# Reshaping a nanobody against restriction endonuclease fold toxin 9

Our target is a bacterial protein, restriction endonuclease fold toxin 9, or possibly one domain of it. The site spans helices, strands and loops, and mixes hydrophobic side chains with positively charged lysines.

Target sequence: MEIRWLIFYVIEPFKSGSILNYQIHKYIIRSKTYTKSSLKLGRQMHKQYMAHLHNPTKGRYKEYNEIPGIRPDFVDFNTGTIYELKPYNPRAIAQGKRQLKKYKRIFEQERGGKWKTVLHVY

Starting nanobody: QVQLVESGGGLVQAGDSLRLACAASGITDNIKIMGWFRQAPGKEREYIARIYWESGAAYYADSVKGRYTISRDNAKNTAYLQMNSLKPEDTANYYCAASEIITNYTGEEFYDYWGQGTQVTVSS

The two are predicted to dock like this:
């Protein structure tokens, strides 16, 4: 069974007034066909991941690097949400969970408040 | 610490409806997803449905789409699974699960908290 990463639709931004819509939850529930870990595919997927939402003046940061030692794939300061992208395989998913738990702790310590975490898989 | 307790299982006939409930207790304010899985005799546990806690958005496995509805009551920290048009092949132990991380991954290994299950038996 072919993996559906090409039709895996991470985020398509559109605005109606001020509303930012996140559509990732409307797309296909993946089968158990795993995505092999690949530097080339990983760079391609991360390059596109939430890139069109990057806007520091609006509090949205792709590959946020202002905290030494971590670089979350995307941070939205308006919603208090930290995002990570991993290929759909058990090892990468477990790593993503560990990374997000670490990021949540660090962000809550550094900036206060409650922070949400999102793991996307391709 | 989160504890999940399922209820509402039982013996019904094909074509009947049944509503399961999953009550969460303990430190529940970080729960972001609640889901349902089932395990029929001799089979692996399979994903059925999940609901995102804040938005109420619901998603379903193809095997139950159109027949099952997941919902939640934030005030009671309870998720519900309404099962309609039940078939003998729906006979299984039904498990509730919860996660504190939002994801589009449906594998059971992602969920950290699990109930003990409630048996649903559908006779022909």
């Amino acid at each position: 069974m072919e993996i559906r990463w090409l039709i895996f639709y991470v985020i398509e931004p559109f605005k109606s007034g001020s509303i930012l819509n996140y559509q990732i939850h409307k797309y296909i529930i993946r089968s158990k066909t795993y995505t092999k870990s690949s530097l080339k595919l990983g760079r391609q997927m991360h390059k596109q991941y939430m890139a069109h939402l990057h806007n520091p003046t609006k509090g949205r940061y792709k590959e946020y690097n202002e905290i030494p030692g971590i670089r979350p794939d995307f941070v939205d300061f308006n919603t208090g949400t930290i995002y990570e992208l991993k290929p759909y395989n058990p090892r990468a998913i477990a790593q993503g969970k560990r990374q997000l738990k670490k990021y949540k702790r660090i962000f809550e310590q550094e900036r206060g408040g409650k922070w949400k975490t999102v793991l996307h898989v391709y | 610490q989160v504890q999940l307790v399922e209820s509402g299982g039982g013996l019904v006939q094909a074509g009947d409806s049944l509503r399961l409930a999953c009550a969460a207790s303990g430190i529940t304010d970080n729960i972001k997803i609640m889901g349902w899985f089932r395990q029929a005799p001799g089979k692996e546990r399979e994903y059925i449905a999940r609901i995102y806690w804040e938005s109420g958005a619901a998603y379903y496995a193809d095997s139950v789409k159109g027949r099952y509805t997941i919902s939640r009551d934030n005030a009671k920290n309870t998720a519900y699974l309404q099962m309609n048009s039940l078939k003998p092949e729906d006979t299984a132990n039904y498990y509730c699960a919860a996660s504190e991380i939002i994801t589009n991954y449906t594998g059971e290994e992602f969920y950290d908290y699990w109930g003990q299950g409630t048996q649903v038996t559908v006779s022909s």

Numbering runs sequentially along each chain, without an antibody scheme. Every structure, and every verdict on binding, is computed rather than measured.

At the start, the binder's CDR3 loop pairs its backbone with a target strand at Thr117 and Leu119. Each trial mutates the best binder so far, which we call the reference.

## Glutamate in place of Tyr52, lysine in place of Glu54, isoleucine in place of Thr103

In which direction do these mutations push binding? Steeply downward, by prediction, so we discard them.

In CDR2, Tyr52 has no steady partner, while Glu54 forms a salt bridge with target Lys116. In CDR3, Thr103 hydrogen-bonds to the backbone of target Leu119. The variant cannot be placed reliably. Lysine may repel Lys116, and isoleucine lacks threonine's hydroxyl, but we cannot apportion blame.

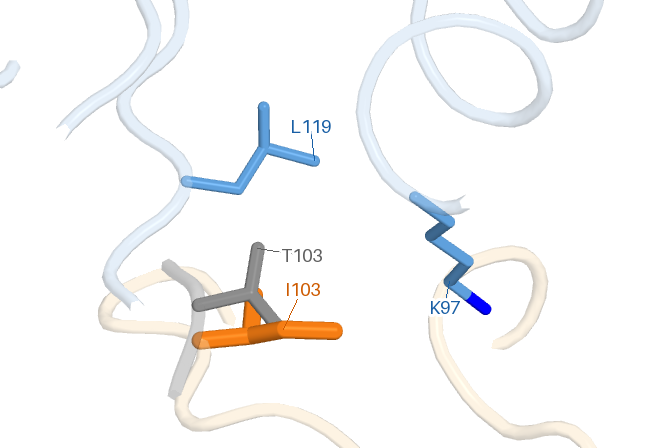
Isoleucine in place of Thr103, with the old side chain gray, the new one orange, and target Lys97 and Leu119 blue. Dashes in these pictures mark polar contacts in a single prediction; only those that persist from model to model count as bonds in the text.

## Aspartate in place of Asn30

The Asp30 variant and the reference bind about equally: true or false? False; the variant is predicted to bind better and becomes the reference.

Asn30, in CDR1, only grazes target Lys104 and Lys114. Aspartate, similar in size but negative, forms salt bridges with both, which probably explains the gain. The binder also shifts, and its Glu109 backbone gains a hydrogen bond to target Lys97.

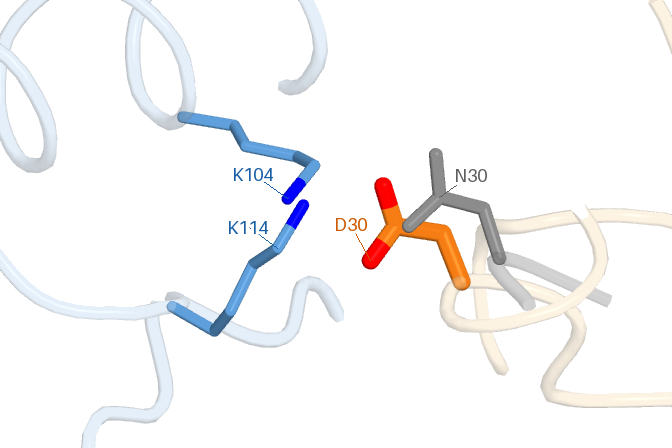
Aspartate in place of Asn30, with target Lys104 and Lys114.

## Tyrosine in place of Asn104

Would the Tyr104 variant bind more weakly than the reference, or more strongly? Much more weakly, the prediction says, so Asn104 stays.

This CDR3 asparagine hydrogen-bonds to the backbone of target Val121. With tyrosine, no dependable arrangement emerges; perhaps the ring is too bulky beside the strand.

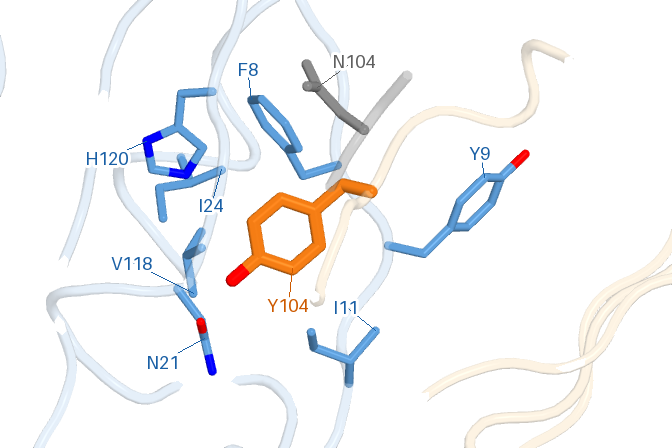
Tyrosine in place of Asn104, with target Phe8, Val118 and His120.

## Phenylalanine in place of Tyr105

So, Phe105: good idea or bad idea? Bad idea; predicted binding drops, and we keep the reference.

Tyr105, in CDR3, rests against target Tyr88, Ile93 and Val121. Phenylalanine, lacking only the hydroxyl, loses Ile93. As the binder shifts, its Asp29 gains a salt bridge with target Lys114, but Thr103 loses its packing against target Leu119, and Asn104 its bond to Val121. The cost may lie in this loosening along the strand.

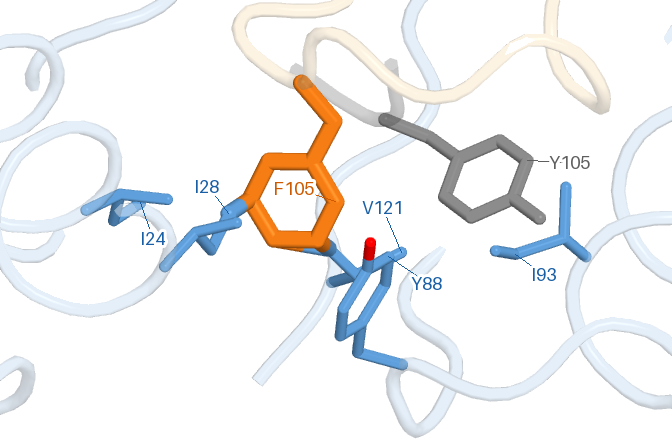
Phenylalanine in place of Tyr105, with target Tyr88, Ile93 and Val121.

## Histidine in place of Ile102, aspartate in place of Tyr105

Is this CDR3 pair harmful or helpful? Very harmful, as computed, and neither mutation is kept.

Ile102 pairs backbones with target Thr117 and Leu119 and leans on Val118, while Tyr105 covers the patch around target Ile93. The variant's position is uncertain. Polar replacements plausibly suit these greasy surfaces poorly, though either could be responsible.

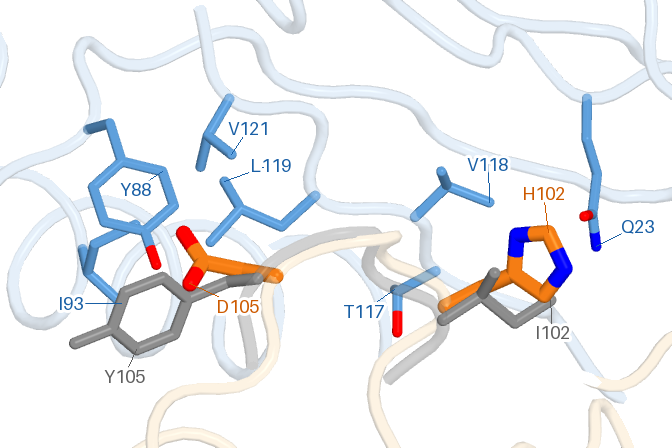
Histidine in place of Ile102 and aspartate in place of Tyr105, overlaid on the earlier pose, with target Tyr88, Ile93 and Val118.

## Valine in place of Glu54

How does Val54 look for binding? Poor; modelled binding deteriorates sharply, so glutamate stays.

Valine cannot reproduce the salt bridge from CDR2 to target Lys116, and no convincing complex results. This lone mutation suggests that the charge pair matters in the current arrangement, which also fits the earlier loss with lysine here.

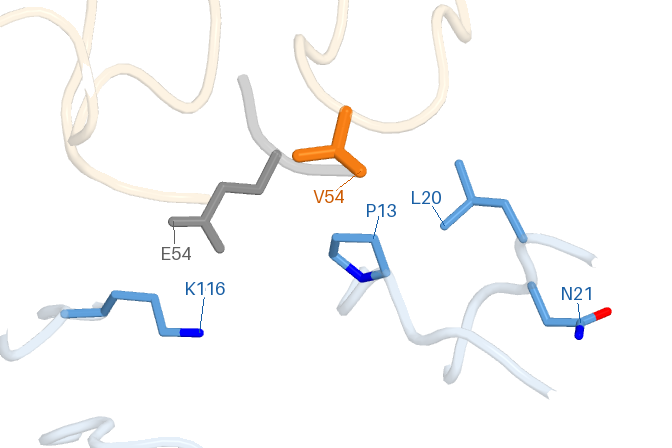
Valine in place of Glu54, with target Pro13, Leu20 and Lys116.

## Arginine in place of Tyr52, tryptophan in place of Tyr105

Which way do Arg52 and Trp105 move binding? Far downward, by prediction; the reference stands.

Tyr52 now lies against target Glu12, and Tyr105 against target Tyr88, Ile93 and Val121. Arginine might seem suited to the acid, and tryptophan to the patch, yet the variant finds no reliable placement. The contacts do not tell us why.

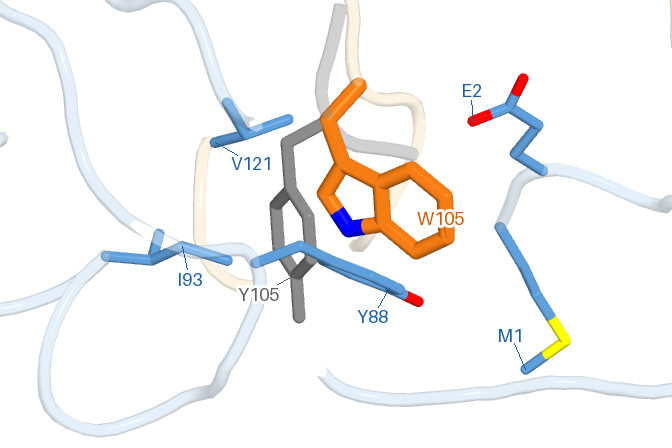
Tryptophan in place of Tyr105, with target Tyr88, Ile93 and Val121.

## Tryptophan in place of Ile101, serine in place of Tyr105

Suppose we claim that this CDR3 pair leaves binding about equal. True or false? False; computed binding improves, and both mutations carry forward.

Trp101 keeps isoleucine's contacts with target Lys97, Leu100 and Lys101, but not Thr117 and Val118. Ser105 merely brushes the target where tyrosine nestled.

The binder resettles: Asn104 meets target Phe8, Thr106 meets target Ile28, and Glu109 hydrogen-bonds to target Tyr34. It gives up the salt bridges to target Lys114 and Lys116 and the backbone bond to Thr117, so those are evidently dispensable in this arrangement. Neither mutation can take sole credit.

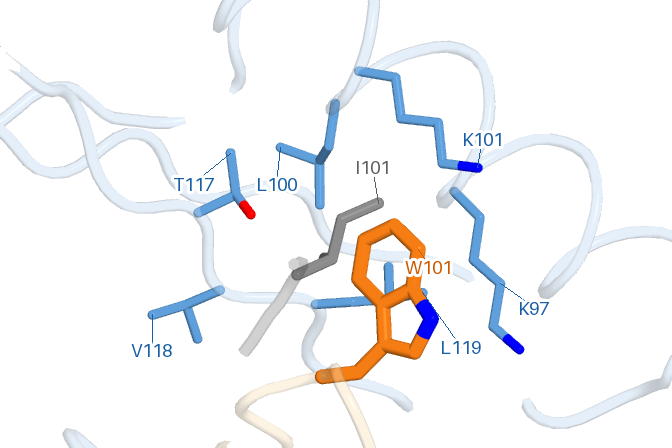
Tryptophan in place of Ile101, with target Lys97, Leu100 and Lys101.

## Histidine in place of Ile102, arginine in place of Ser105, glycine in place of Thr106

Would this CDR3 variant be weaker than the reference, or stronger? It is predicted to be far weaker, and we drop it.

Ile102 holds target Val118 and Leu119, Ser105 makes only glancing contact, and Thr106 touches target Ile28 and hydrogen-bonds to Ile29. No trustworthy structure emerges for the variant. Histidine again accompanies a loss, but arginine's bulk or glycine's flexibility could also contribute.

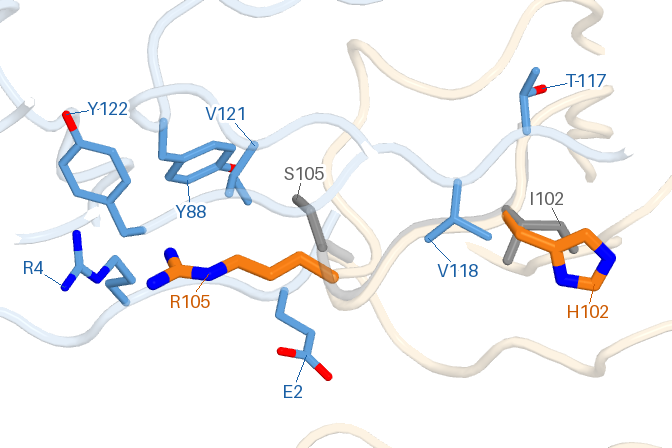
Histidine in place of Ile102 and arginine in place of Ser105, with target Tyr88, Val118 and Val121.

## Arginine in place of Tyr59, asparagine in place of Gly107

Now, Arg59 with Asn107: good idea or bad? Bad; predicted affinity falls steeply, and neither is kept.

Tyr59, in CDR2, sits against target His25, while Gly107, in CDR3, skims target Ser31 and Tyr88. The variant's placement is unresolved, so lost aromatic packing or restricted loop geometry remains a guess.

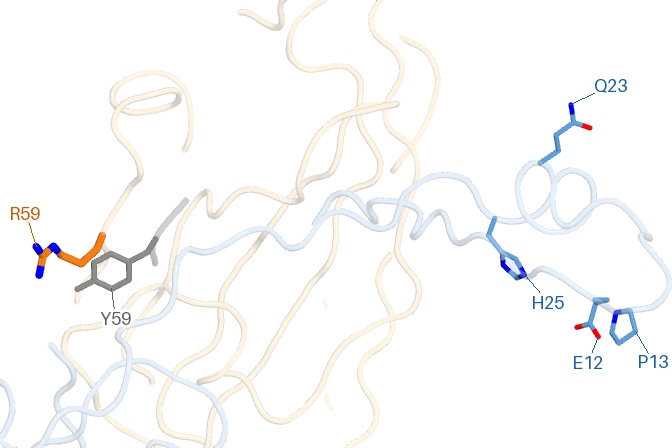
Arginine in place of Tyr59, with target Glu12, Gln23 and His25.

## Glutamate in place of Lys32, threonine in place of Ser99, isoleucine in place of Trp101

Do these mutations harm or help? They help, according to the calculation, and give us a new reference.

In CDR1, Lys32 has no steady partner, whereas Glu32 forms a salt bridge with target Lys116. Position 99, in CDR3, makes no lasting contact either way. The restored Ile101 keeps target Lys97 and Leu100 and trades Lys101 for Leu119.

With the accompanying shift, binder Asp30 and Asp112 gain salt bridges to target Lys104 and Lys97 respectively. Ile102 regains its backbone bond to target Thr117, while Asn104 leaves target Phe8. Better charge matching is a plausible explanation, though no mutation is isolated.

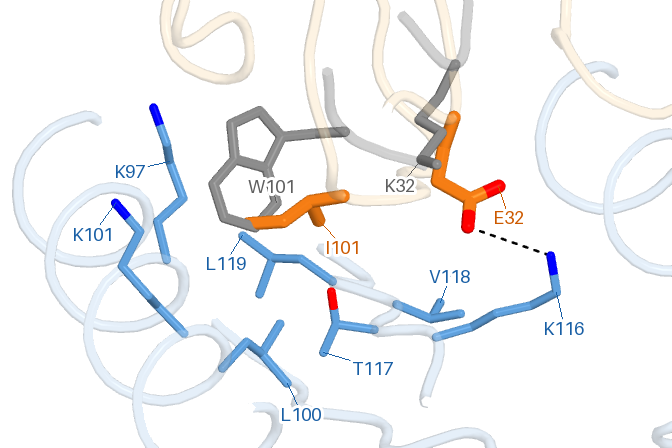
Isoleucine in place of Trp101 and glutamate in place of Lys32, with target Lys97, Leu100, Lys116 and Leu119.

## Leucine in place of Arg50

How does Leu50 look? Promising; modelled binding improves, and we keep it.

Arg50, in CDR2, scarcely reaches target His25, and leucine has no steady contact once the binder shifts. The contacts do not explain the gain, although shedding positive charge may help against a lysine-rich target.

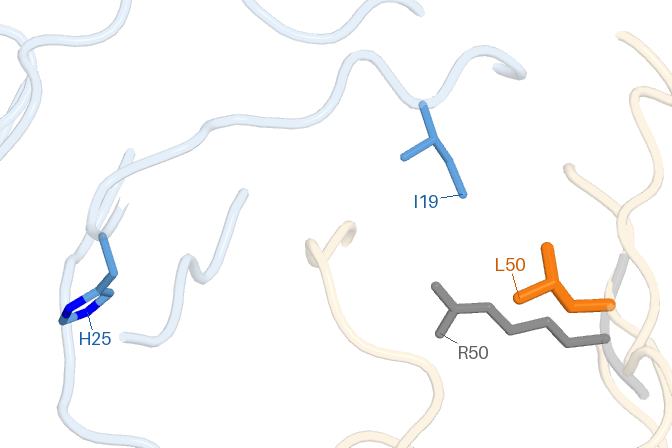
Leucine in place of Arg50, with target Ile19 and His25.

## Tyrosine in place of Glu32, aspartate in place of Asn104, leucine in place of Glu109

Where does this combination push binding? Sharply downward, by prediction, leaving the reference unchanged.

Glu32 now only grazes target Lys116. Asn104 contacts target His120 and the Val121 backbone, and Glu109, also in CDR3, engages target Tyr34, Ile93 and Lys97. Without a credible structure for the variant, we cannot say which disruption matters.

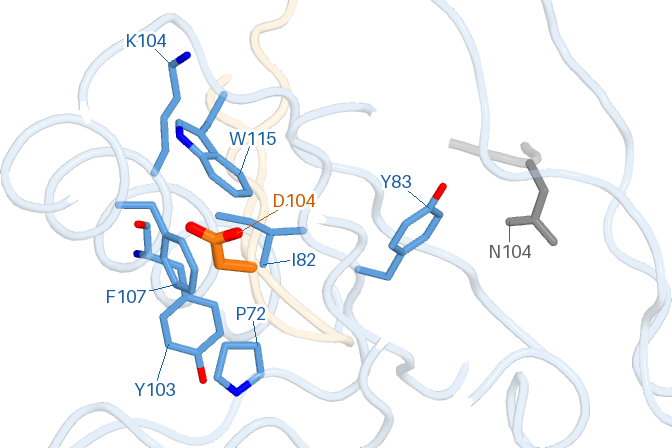
Aspartate in place of Asn104, overlaid on the earlier pose, with target Tyr103, Lys104 and Trp115.

## Aspartate in place of Asn104, aspartate in place of Gly107, leucine in place of Glu109

True or false: this variant binds about as well as the reference? False; it is expected to bind better, and all three mutations carry forward.

Asp104 gives up asparagine's contacts, but Asp107 presses against and hydrogen-bonds to target Tyr88, which glycine hardly reached. Leu109 trades target Tyr34 for Pro90, a suitably nonpolar neighbor, while keeping Ile93 and the backbone bond to Lys97. As the binder shifts, Ile102 gains target Lys116, Thr103 loses its bond to target Leu119, and Phe110 leaves target Tyr88.

The previous trial shares Asp104 and Leu109, so the difference lies in keeping Glu32, adding Asp107, or both.

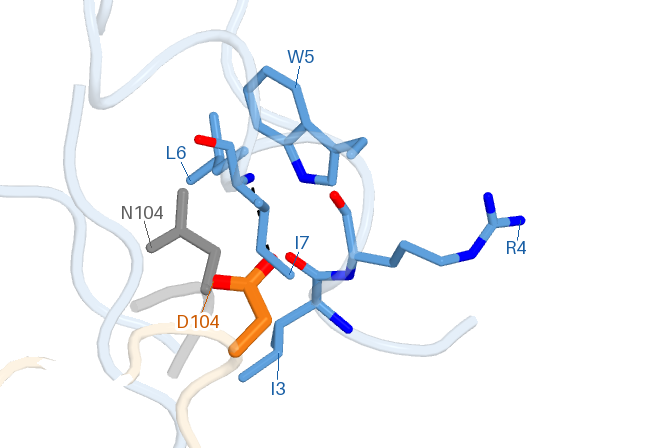
Aspartate in place of Asn104, the old binder overlaid on the new pose, with target Arg4, Trp5 and Leu6.

## Glutamate in place of Asp30, asparagine in place of Asp104, tyrosine in place of Phe110

Should we expect weaker binding here, or stronger? Far weaker, as computed, so the reference holds.

Glu30 keeps the salt bridge to target Lys104 but loses Lys114. In CDR3, Tyr110 keeps target Ile93 and Leu119 but loses Val121. In the shifted complex, Asn104 bonds to the backbone of target Ile29, and Thr103 to that of Leu119. These gains apparently cannot offset a longer acid, a more polar ring, or both.

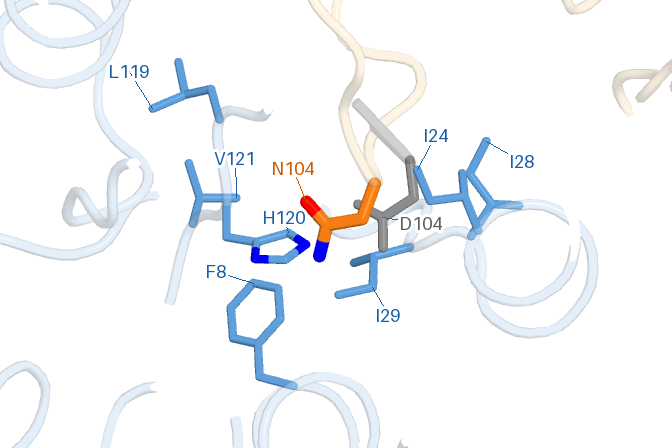
Asparagine in place of Asp104, the old binder overlaid on the new pose, with target Ile29, His120 and Val121.

## Valine in place of Phe110

And Val110, good idea or bad? Bad; predicted binding drops, and phenylalanine stays.

Phe110 spans target Ile93, Leu119 and Val121, whereas valine only skims Ile93, Lys97 and Leu119. It is probably too small to cover this hydrophobic patch, even though the binder moves and Thr103 recovers its bond to target Leu119.

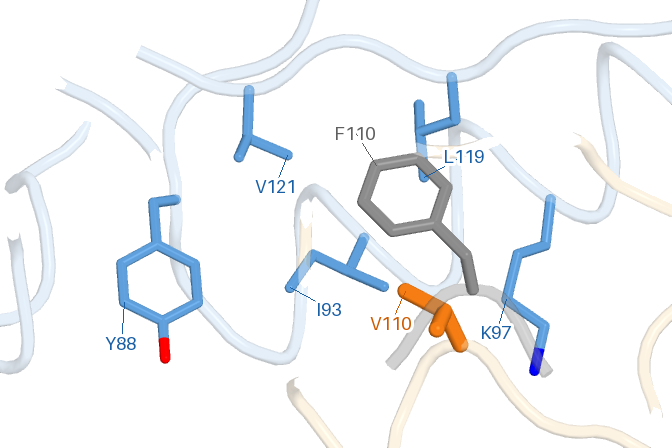
Valine in place of Phe110, with target Ile93, Leu119 and Val121.

## Leucine in place of Ile102, aspartate in place of Thr103

Are Leu102 and Asp103 harmful or helpful? Together they are predicted to be very harmful, and we discard them.

Leucine retains contact with target Lys116 and Val118 and the backbone bond to Thr117, but loses the bond to Leu119. Position 103 only brushes Leu119 either way, and the shift brings binder Ile101 against target Val118. Isoleucine and threonine branch near the backbone and favor extended strands, so replacing them may weaken the pairing.

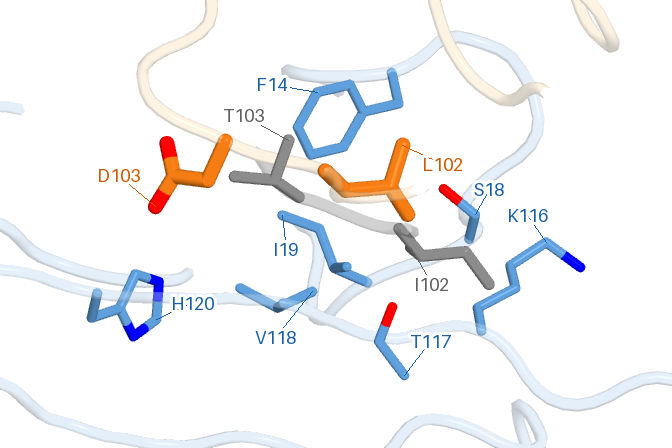
Leucine in place of Ile102 and aspartate in place of Thr103, with target Lys116, Thr117 and Val118.

## What this target wants

The best design is the one that introduces Asp107, and it is predicted to bind far better than the start, with a confidently modelled interface. Its new residues are Asp30, Glu32, Leu50, Thr99, Asp104, Ser105, Asp107 and Leu109.

Final sequence: QVQLVESGGGLVQAGDSLRLACAASGITDDIEIMGWFRQAPGKEREYIALIYWESGAAYYADSVKGRYTISRDNAKNTAYLQMNSLKPEDTANYYCAATEIITDSTDELFYDYWGQGTQVTVSS

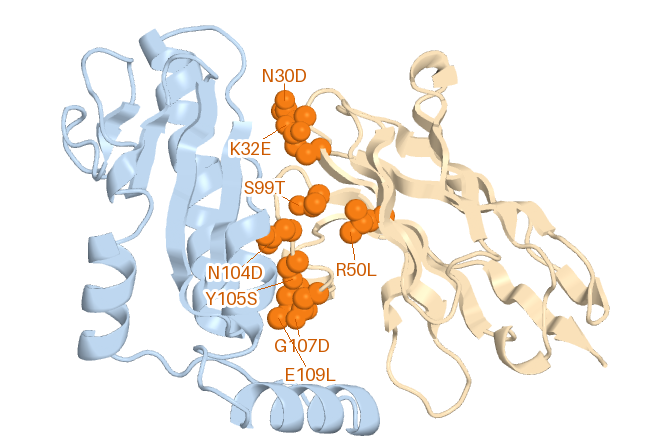
The final complex, with the target pale blue, the binder pale orange and side chains that differ from the start as orange spheres.

The predictions favor a CDR3 that pairs with the target strand at Thr117 and Leu119 through Ile102, supported by hydrophobic side chains. Binder Ile101 lies against target Lys97, Leu100 and Leu119, Leu109 against target Pro90 and Ile93, and the large ring of Phe110 across target Ile93, Leu119 and Val121.

Around that core, they favor acids: binder Asp30 for target Lys104 and Lys114, despite nearby target Glu108, and binder Asp112 for target Lys97 and Lys101. Hydrogen bonds join Asp107 to target Tyr88 and the Asp29 backbone to target Lys114. Leucine is preferred to arginine at binder position 50.

Single mutations argue against valine at binder positions 54 and 110, tyrosine at 104 and phenylalanine at 105, each in the reference where it is tried. Replacing Ile102 also looks risky, although that evidence comes only from combined mutations.